# Changing a nanobody against a Flavobacterium DUF4252 protein

The target is a DUF4252 domain-containing protein from Flavobacterium.

Target sequence: MKKPITLFLVLASFIFGFAQNLKALQTDAQIMYDNAITLDLDKILDQTYPKVFEIASREQMKDVLNEAFNNEAMTIRLVKIDPKFTFGEIKKIGNQTFCVFEHENKMTMAFKEDMGESAEMMLEMIKESMGASEATYDDKTFTFTIQKRAKVLAVSDELTNNTWKFVNIEKDGSLIQMLFDETIIKQLGLN

Starting nanobody, numbered sequentially along the chain: EVQLVESGGGQVETGGSLRLSCQASGSILGLSRMAWFRQRPGKEREFVATIDPFIFLKTYGSSVKGRFTISRDNAKSTVYLQMNSLKPEDTAVYYCYAKSANSESWGQGTQVTVSS

Structure prediction before any mutation:
């Protein structure tokens, strides 16, 4: 009786701890998504894994984000939808905790002038370059609507004060390769 | 201000390939736009290709689409232009361009000559 009770308490502690880590991640991923939808650049940068700022300063990154969403030719906005999060395994590697997850991402690219006959060519370029599953053009608003599934790495470590911070996983993996060593990348299945 | 250095130009026969490189003096993650332009003999400078740093949208001039590919390597702070199926009409000085919030930068250019 005591041995079975002791084993059950240990298993319950592991299950409970895993459930609390996942719950915190789900909450923080939703906050990350909501901050992106509102285009709150400071909050987007606050939730970014801090090692990114060793590559390009926070100020530089804020300028890049602002220009990406608002430039002479077009305006990009994220559209609020059900993100349909799918979380991979939460992995502890050394002193760091990781999770790869995916979510739906929908955006509009509004141009100042009608693309006209060029719209079909632009749709093909958007689908190919961005890996979009869906892309459409509205010739009344000069707006492309684009939907794709985004992939994100969540990291929790001493640098993050044991809170979840995020970095997008790009198709070529170049940012991830700059931030983490090859052993970690292989264990996450990101090579 | 970002400094840009192009390399990889030279002479090649029609149908050949060349790969241009543009090395930036700092991280290209801090740049809002990088692009390639060219100036053909007796012509104005014209757009060739660009790559958006955030959404990775690649856009090409109509005369090079399907033959040229723009790419980037953030770790090397480099943008590439892979030029395939080269034609005499592609003979030009090729310029790298970068924009940040505070400045625009042009490279000095690299000559590409495509012979018959």
């Amino acid at each position: 009786m005591k041995k079975p009770i002791t084993l059950f308490l240990v298993l319950a502690s592991f299950i409970f701890g895993f459930a609390q880590n996942l719950k915190a991640l789900q909450t923080d991923a939703q906050i990350m998504y909501d901050n992106a939808i509102t285009l709150d650049l400071d909050k987007i940068l606050d939730q970014t894994y801090p090692k990114v700022f060793e590559i390009a300063s926070r100020e530089q990154m804020k300028d890049v984000l602002n220009e990406a969403f608002n430039n002479e030719a077009m305006t990009i906005r994220l559209v609020k939808i059900d993100p349909k999060f799918t979380f991979g395994e939460i992995k502890k590697i050394g002193n760091q905790t990781f999770c790869v997850f995916e979510h739906e991402n929908k955006m509009t690219m509004a141009f100042k002038e009608d693309m006209g006959e060029s719209a079909e060519m632009m749709l093909e370029m958007i689908k190919e370059s961005m890996g979009a599953s869906e892309a459409t053009y509205d010739d009344k608003t000069f707006t492309f609507t684009i939907q794709k599934r985004a992939k994100v790495l969540a990291v929790s470590d001493e640098l993050t004060n044991n809170t979840w911070k995020f970095v997008n996983i790009e198709k070529d993996g170049s940012l991830i390769q700059m931030l983490f060593d090859e052993t970690i990348i292989k264990q996450l299945g990101l090579n | 201000e970002v400094q840009l250095v192009e390399s990889g130009g030279g002479q090649v026969e029609t149908g050949g390939s060349l790969r241009l490189s543009c090395q930036a003096s700092g991280s290209i993650l801090g740049l809002s736009r990088m692009a390639w332009f060219r100036q053909r003999p007796g012509k104005e400078r014209e757009f060739v290709a660009t790559i958006d740093p955030f959404i990775f949208l690649k856009t090409y001039g109509s005369s090079v689409k399907g033959r040229f590919t723009i790419s980037r390597d953030n770790a090397k702070s480099t943008v590439y232009l892979q030029m395939n199926s080269l034609k005499p009409e592609d003979t030009a000085v090729y310029y790298c361009y970068a924009k940040s919030a505070n400045s625009e930068s042009w490279g000095q250019g690299t000559q590409v000559t495509v012979s018959s």

All structures and binding effects here are computed predictions, with no laboratory measurement behind them.

## Round 1: L to Q at position 57

The binder's L57, in CDR2, rests against I126 on a target helix. Swapping it for glutamine is expected to hurt binding.

The variant has no dependable placement on the target. Glutamine is about as large as leucine but ends in a polar amide, which probably suits this greasy surface poorly.

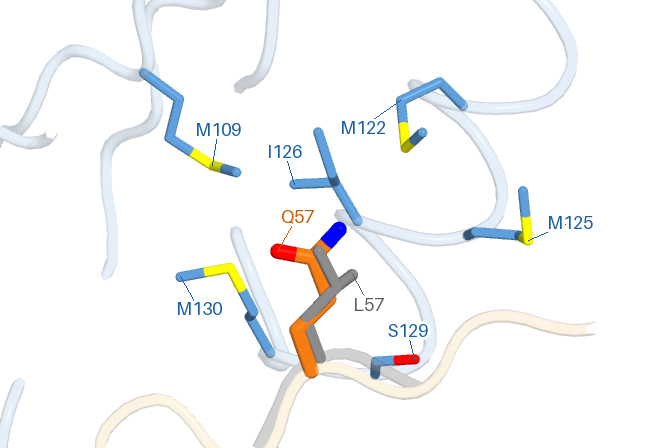
L to Q at position 57, overlaid on the parent's pose, with the old side chain gray, the new one orange, and target residues including M109, I126 and M130 blue. Dashes in these pictures mark polar contacts in a single prediction; the text counts only contacts that most of the models share.

## Round 2: I to L at position 55

In CDR2, the binder's I55 touches the target's M109 and M130. Leucine here is expected to make no real difference, so the parent stays.

The new side chain keeps the target's M130 and trades M109 for M107, while the binder's T59 picks up the target's M122. Flexible methionines can plausibly accommodate either hydrophobic shape.

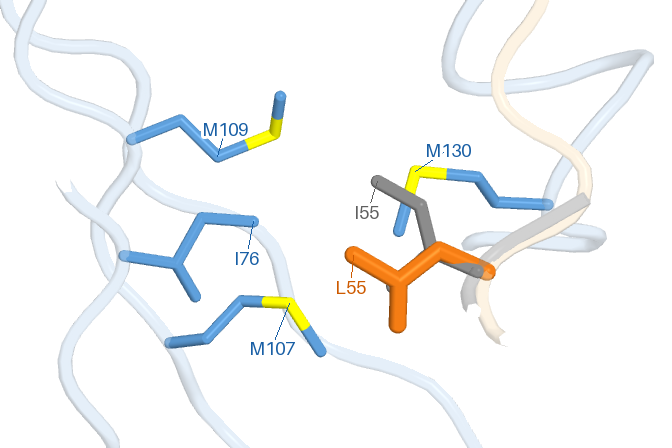
I to L at position 55, with the target's I76, M107, M109 and M130.

## Round 3: S to W at position 27, F to N at position 56

The binder's S27, in CDR1, contacts the target's I55, and its F56, in CDR2, lies against the target's E170. Together, tryptophan and asparagine are expected to hurt.

The resulting complex is too uncertain to interpret. Added bulk at 27 or the missing ring at 56 could be responsible, but the pair cannot be separated.

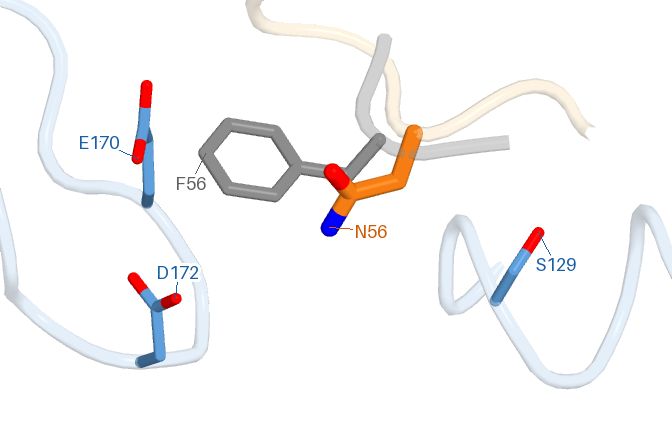
F to N at position 56, near the target's S129, E170 and D172.

## Round 4: K to Y at position 99

K99, in the binder's CDR3, forms a salt bridge with the target's E67. The tyrosine version is expected to hurt binding.

It finds no reliable docking position. Tyrosine can donate a hydrogen bond but has no positive charge to offer glutamate, so the lost charge pair is a likely cause.

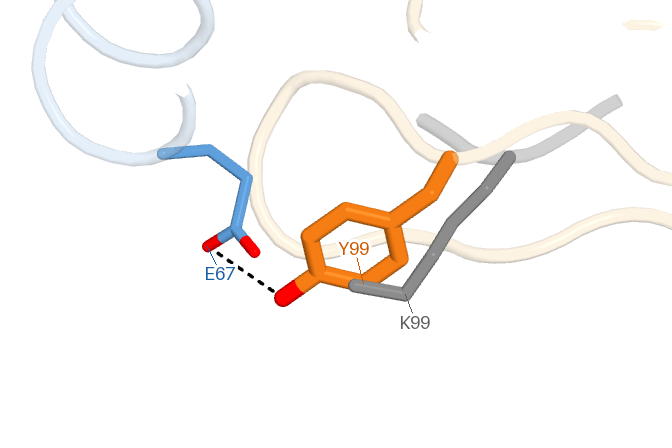
K to Y at position 99, beside the target's E67.

## Round 5: S to G at position 27, L to V at position 57

This round shortens the binder's S27, which meets the target's I55, and its L57, which meets the target's I126. The combination is expected to hurt.

No trustworthy arrangement emerges. Valine may fall short of the target helix, and glycine may loosen CDR1, though neither is tested alone.

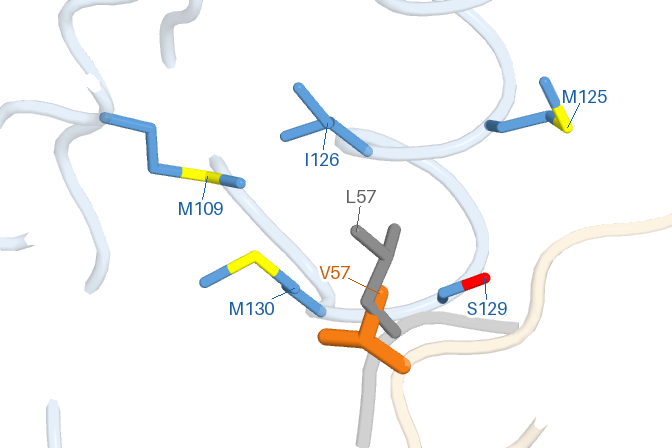
L to V at position 57, overlaid on the parent's pose, with the target's M109, I126 and M130.

## Round 6: L to D at position 29

The binder's L29, in CDR1, nestles against the target's I55 and M178. Putting aspartate there is expected to hurt.

Where this variant would sit is unclear. Burying a carboxylate among hydrophobic side chains means stripping away its water with little in return, which probably explains the result.

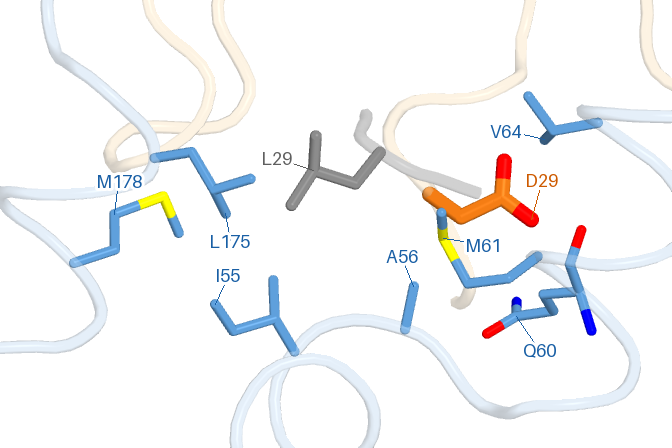
L to D at position 29, overlaid on the parent's pose, with the target's I55, L175 and M178.

## Round 7: L to A at position 57

The binder's L57, the neighbor of the target's I126, is now cut back to a methyl group. This change is expected to hurt binding.

The prediction settles on no convincing complex. Since both polar glutamine and small alanine fare worse, the position seems to need hydrophobic character and enough reach.

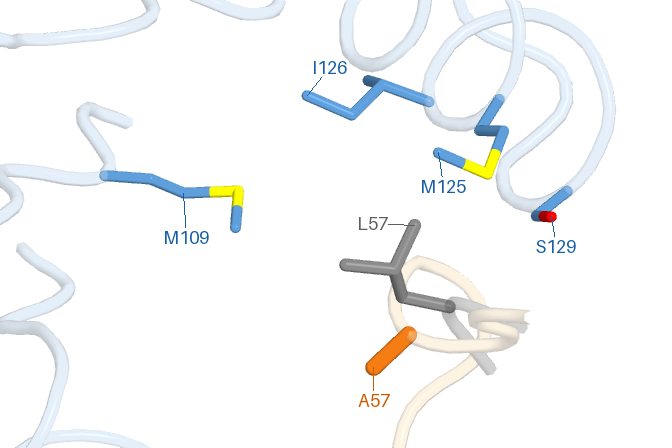
L to A at position 57, overlaid on the parent's pose, with the target's M109, M125 and I126.

## Round 8: F to N at position 54

The ring of the binder's F54, in CDR2, lies across the target's L65, A68 and F69. Replacing it with asparagine is expected to hurt.

The variant's position on the target is uncertain. A small amide presumably cannot cover the nonpolar patch as a broad ring does.

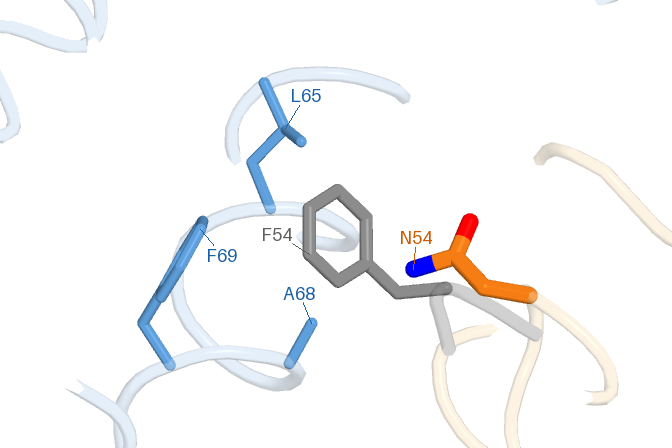
F to N at position 54, with the target's L65, A68 and F69.

## Round 9: D to Y at position 52

The binder's D52, in CDR2, has no lasting contact with the target. Tyrosine in its place is expected to help greatly, and this variant becomes the parent.

Y52 reaches M74 on a target loop. Elsewhere, the binder's I55 leaves the target's M130 and gains I76, its T59 meets the target's M122, and its framework K65 forms a salt bridge with the target's E128. Aromatic rings pair well with methionine, so the gain may come from filling unused space and settling the surrounding interface.

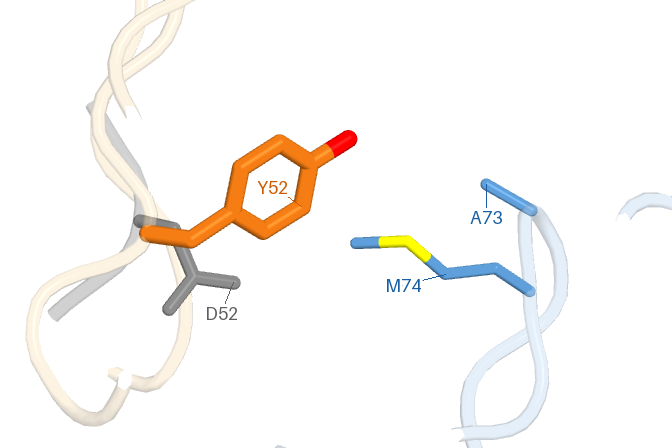
D to Y at position 52, beside the target's A73 and M74.

## Round 10: L to E at position 57

In the new parent, the binder's L57 touches both I126 and M130 of the target. Glutamate here is expected to hurt badly.

No credible binding arrangement remains. A charge is probably costly to bury in this spot, in keeping with the preference for a sizeable hydrophobic group suggested by glutamine and alanine.

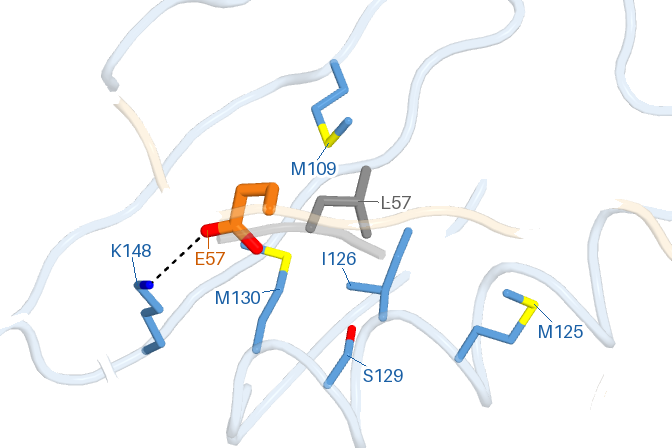
L to E at position 57, with the target's M109, I126, M130 and K148.

## Round 11: L to I at position 31

The binder's L31, in CDR1, only grazes the target's V64. Moving to isoleucine is expected to hurt a great deal.

The variant cannot be placed with confidence, and so faint a contact does not explain why. Isoleucine branches closer to the backbone, which might disturb the loop's shape.

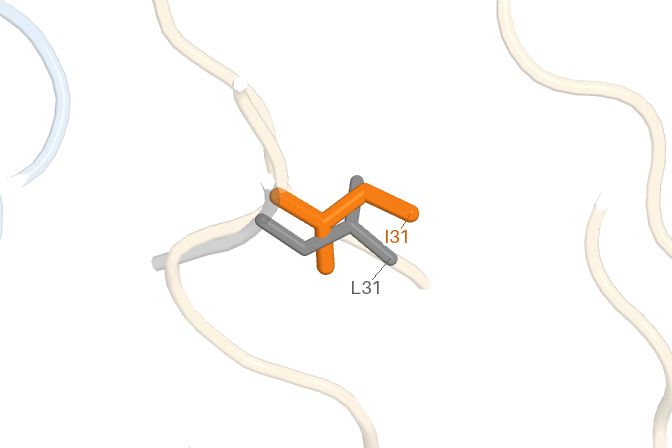
L to I at position 31, overlaid on the parent's pose, with no target residue near enough to draw.

## Round 12: S to A at position 32

S32, in the binder's CDR1, sits against the target's E67. Removing its hydroxyl is expected to hurt severely.

The modelled complex becomes unreliable. The hydroxyl may suit the acidic neighbor or steady the loop, but the parent shows no hydrogen bond from it to the target, so the reason is uncertain.

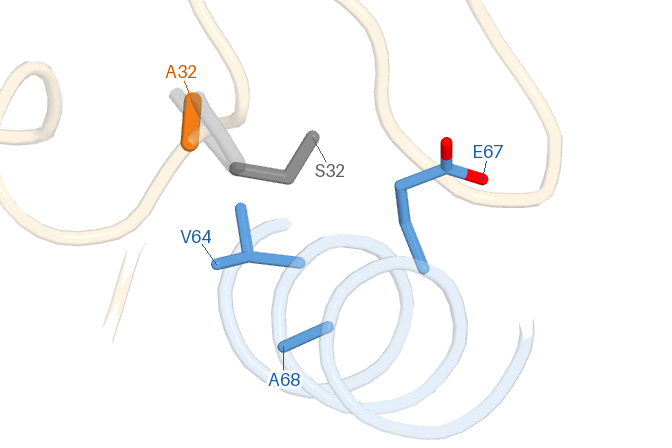
S to A at position 32, with the target's V64, E67 and A68.

## Round 13: S to D at position 27, F to W at position 56

The binder's S27 now just brushes the target's I55, while its F56 still leans on the target's E170. Aspartate and tryptophan together are expected to hurt considerably.

There is no dependable structure to inspect. A charge near a hydrophobic residue or a larger ring at 56 could each be at fault.

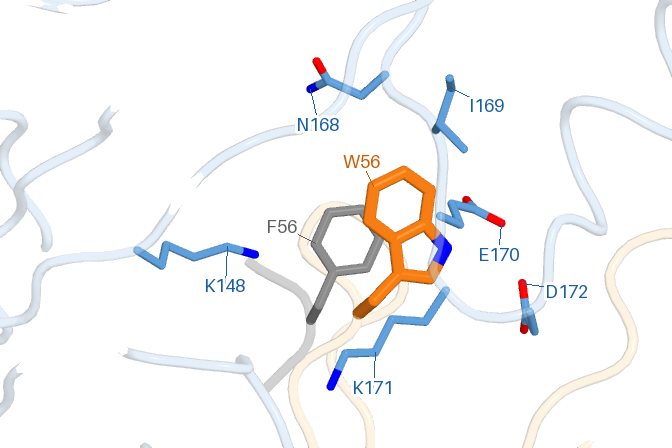
F to W at position 56, overlaid on the parent's pose, with the target's K148, E170 and D172.

## Round 14: G to V at position 30

The binder's G30, in CDR1, makes only glancing contact with the target's V64. Valine is expected to help substantially, and it is carried into the parent.

V30 fits against Q60 on a target helix, and the binder's S32 gains the target's A68. Valine adds surface and restricts the backbone, so it may both fill a gap and hold CDR1 in a useful shape.

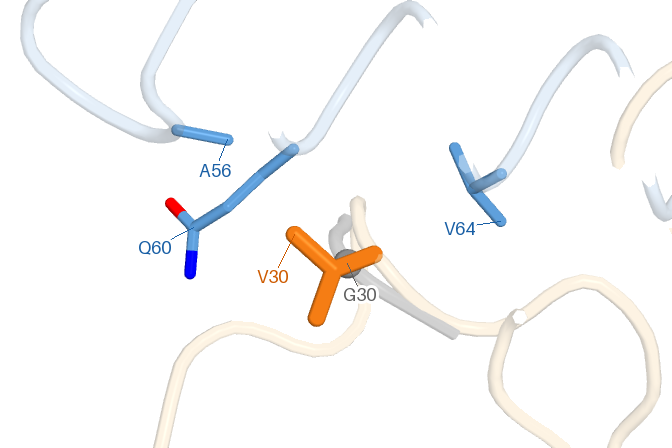
G to V at position 30, with the target's A56, Q60 and V64.

## Round 15: R to A at position 33, F to G at position 56

The binder's R33, in CDR1, has no consistent target contact, and its F56 rests on the target's E170. Trimming both is expected to help, and both changes join the parent.

A33 also stays off the target, while G56 lightly touches the target's S129 and M130. Glycine may ease the CDR2 turn or remove an awkward ring beside an acidic loop. Losing the arginine could matter too, so neither change gets the credit alone.

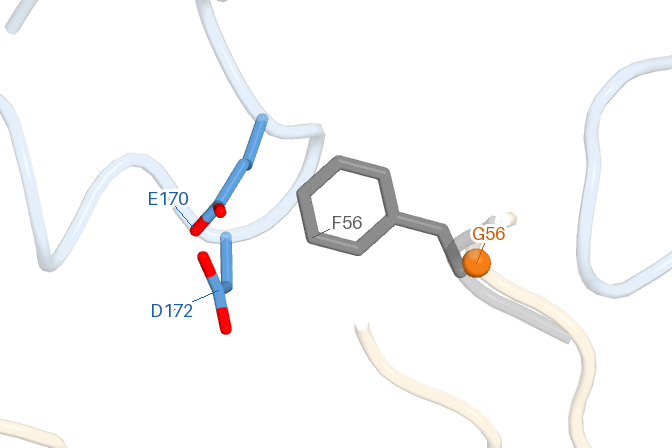
F to G at position 56, near the target's E170 and D172.

## Round 16: I to L at position 28, S to A at position 32

In CDR1, the binder's I28 makes no stable target contact, while its S32 touches the target's E67 and A68. Leucine and alanine at these sites are expected to hurt sharply.

L28 skims the target's A56 and Q60, and A32 loses its hold. The binder's L31 gains the target's M61 and V64, but its L29 leaves the target's I55 and L175, and its V30 leaves Q60. CDR1 appears to have shifted. The alanine is a suspect, since it fared badly alone in round 12, though leucine may contribute.

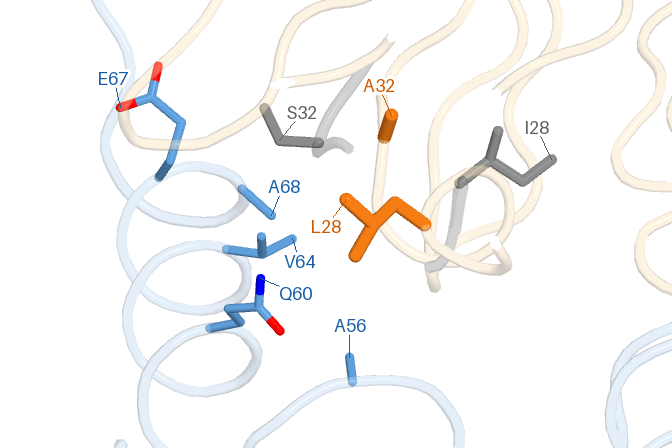
I to L at position 28 and S to A at position 32, with the target's A56, Q60, E67 and A68.

## Round 17: G to V at position 56

The binder's G56 sits at the edge of the target's S129 and M130. Valine here is expected to hurt, and the parent keeps glycine.

V56 contacts the target's E170, as phenylalanine did. A nonpolar group beside that carboxylate may bring little benefit, or the turn may need glycine's freedom.

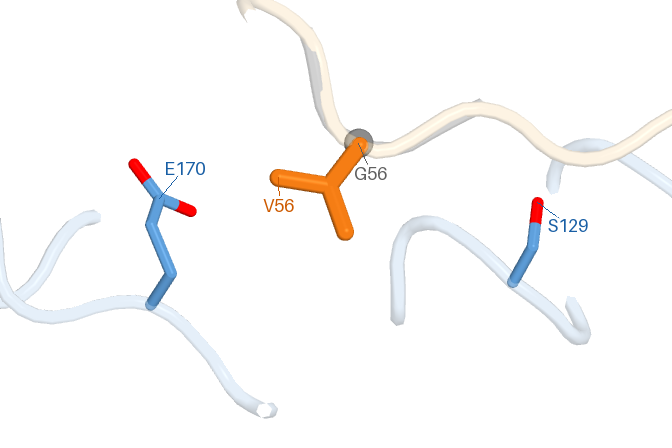
G to V at position 56, with the target's S129 and E170.

## The final design and what the target wants

The best design comes from round 15 and carries G to V at position 30, R to A at position 33, D to Y at position 52 and F to G at position 56. It is predicted to bind far better than the start, with a confidently modelled interface.

Final sequence: EVQLVESGGGQVETGGSLRLSCQASGSILVLSAMAWFRQRPGKEREFVATIYPFIGLKTYGSSVKGRFTISRDNAKSTVYLQMNSLKPEDTAVYYCYAKSANSESWGQGTQVTVSS

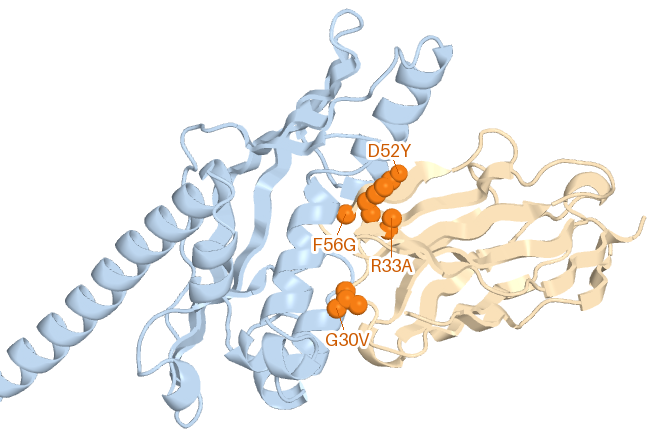
The final complex, with the target pale blue, the binder pale orange and side chains that differ from the start as orange spheres.

The predictions favor a hydrophobic CDR2 on this methionine-rich target. That means aromatic rings at binder positions 52, against the target's M74, and 54, against M61, V64, L65 and A68. Isoleucine or leucine serves at 55, beside the target's M107. Leucine at 57 reaches the target's M109, I126 and M130, and glycine is preferred to valine at 56.

In CDR1, they favor leucine at 29 against the target's I55 and L175, valine at 30 against Q60, and keeping leucine at 31 and serine at 32.

The target's acidic residues pair with positive charges: binder K99 with E67, K65 with E124 and E128, and R72 with E170 and D172. Only K99 was varied, so support for the others is purely structural.

The predictions argue against polar or charged groups at binder positions 29, 54 and 57, against shrinking 57, and against removing the charge at 99. Even conservative swaps at 31 and 32 are expected to be costly.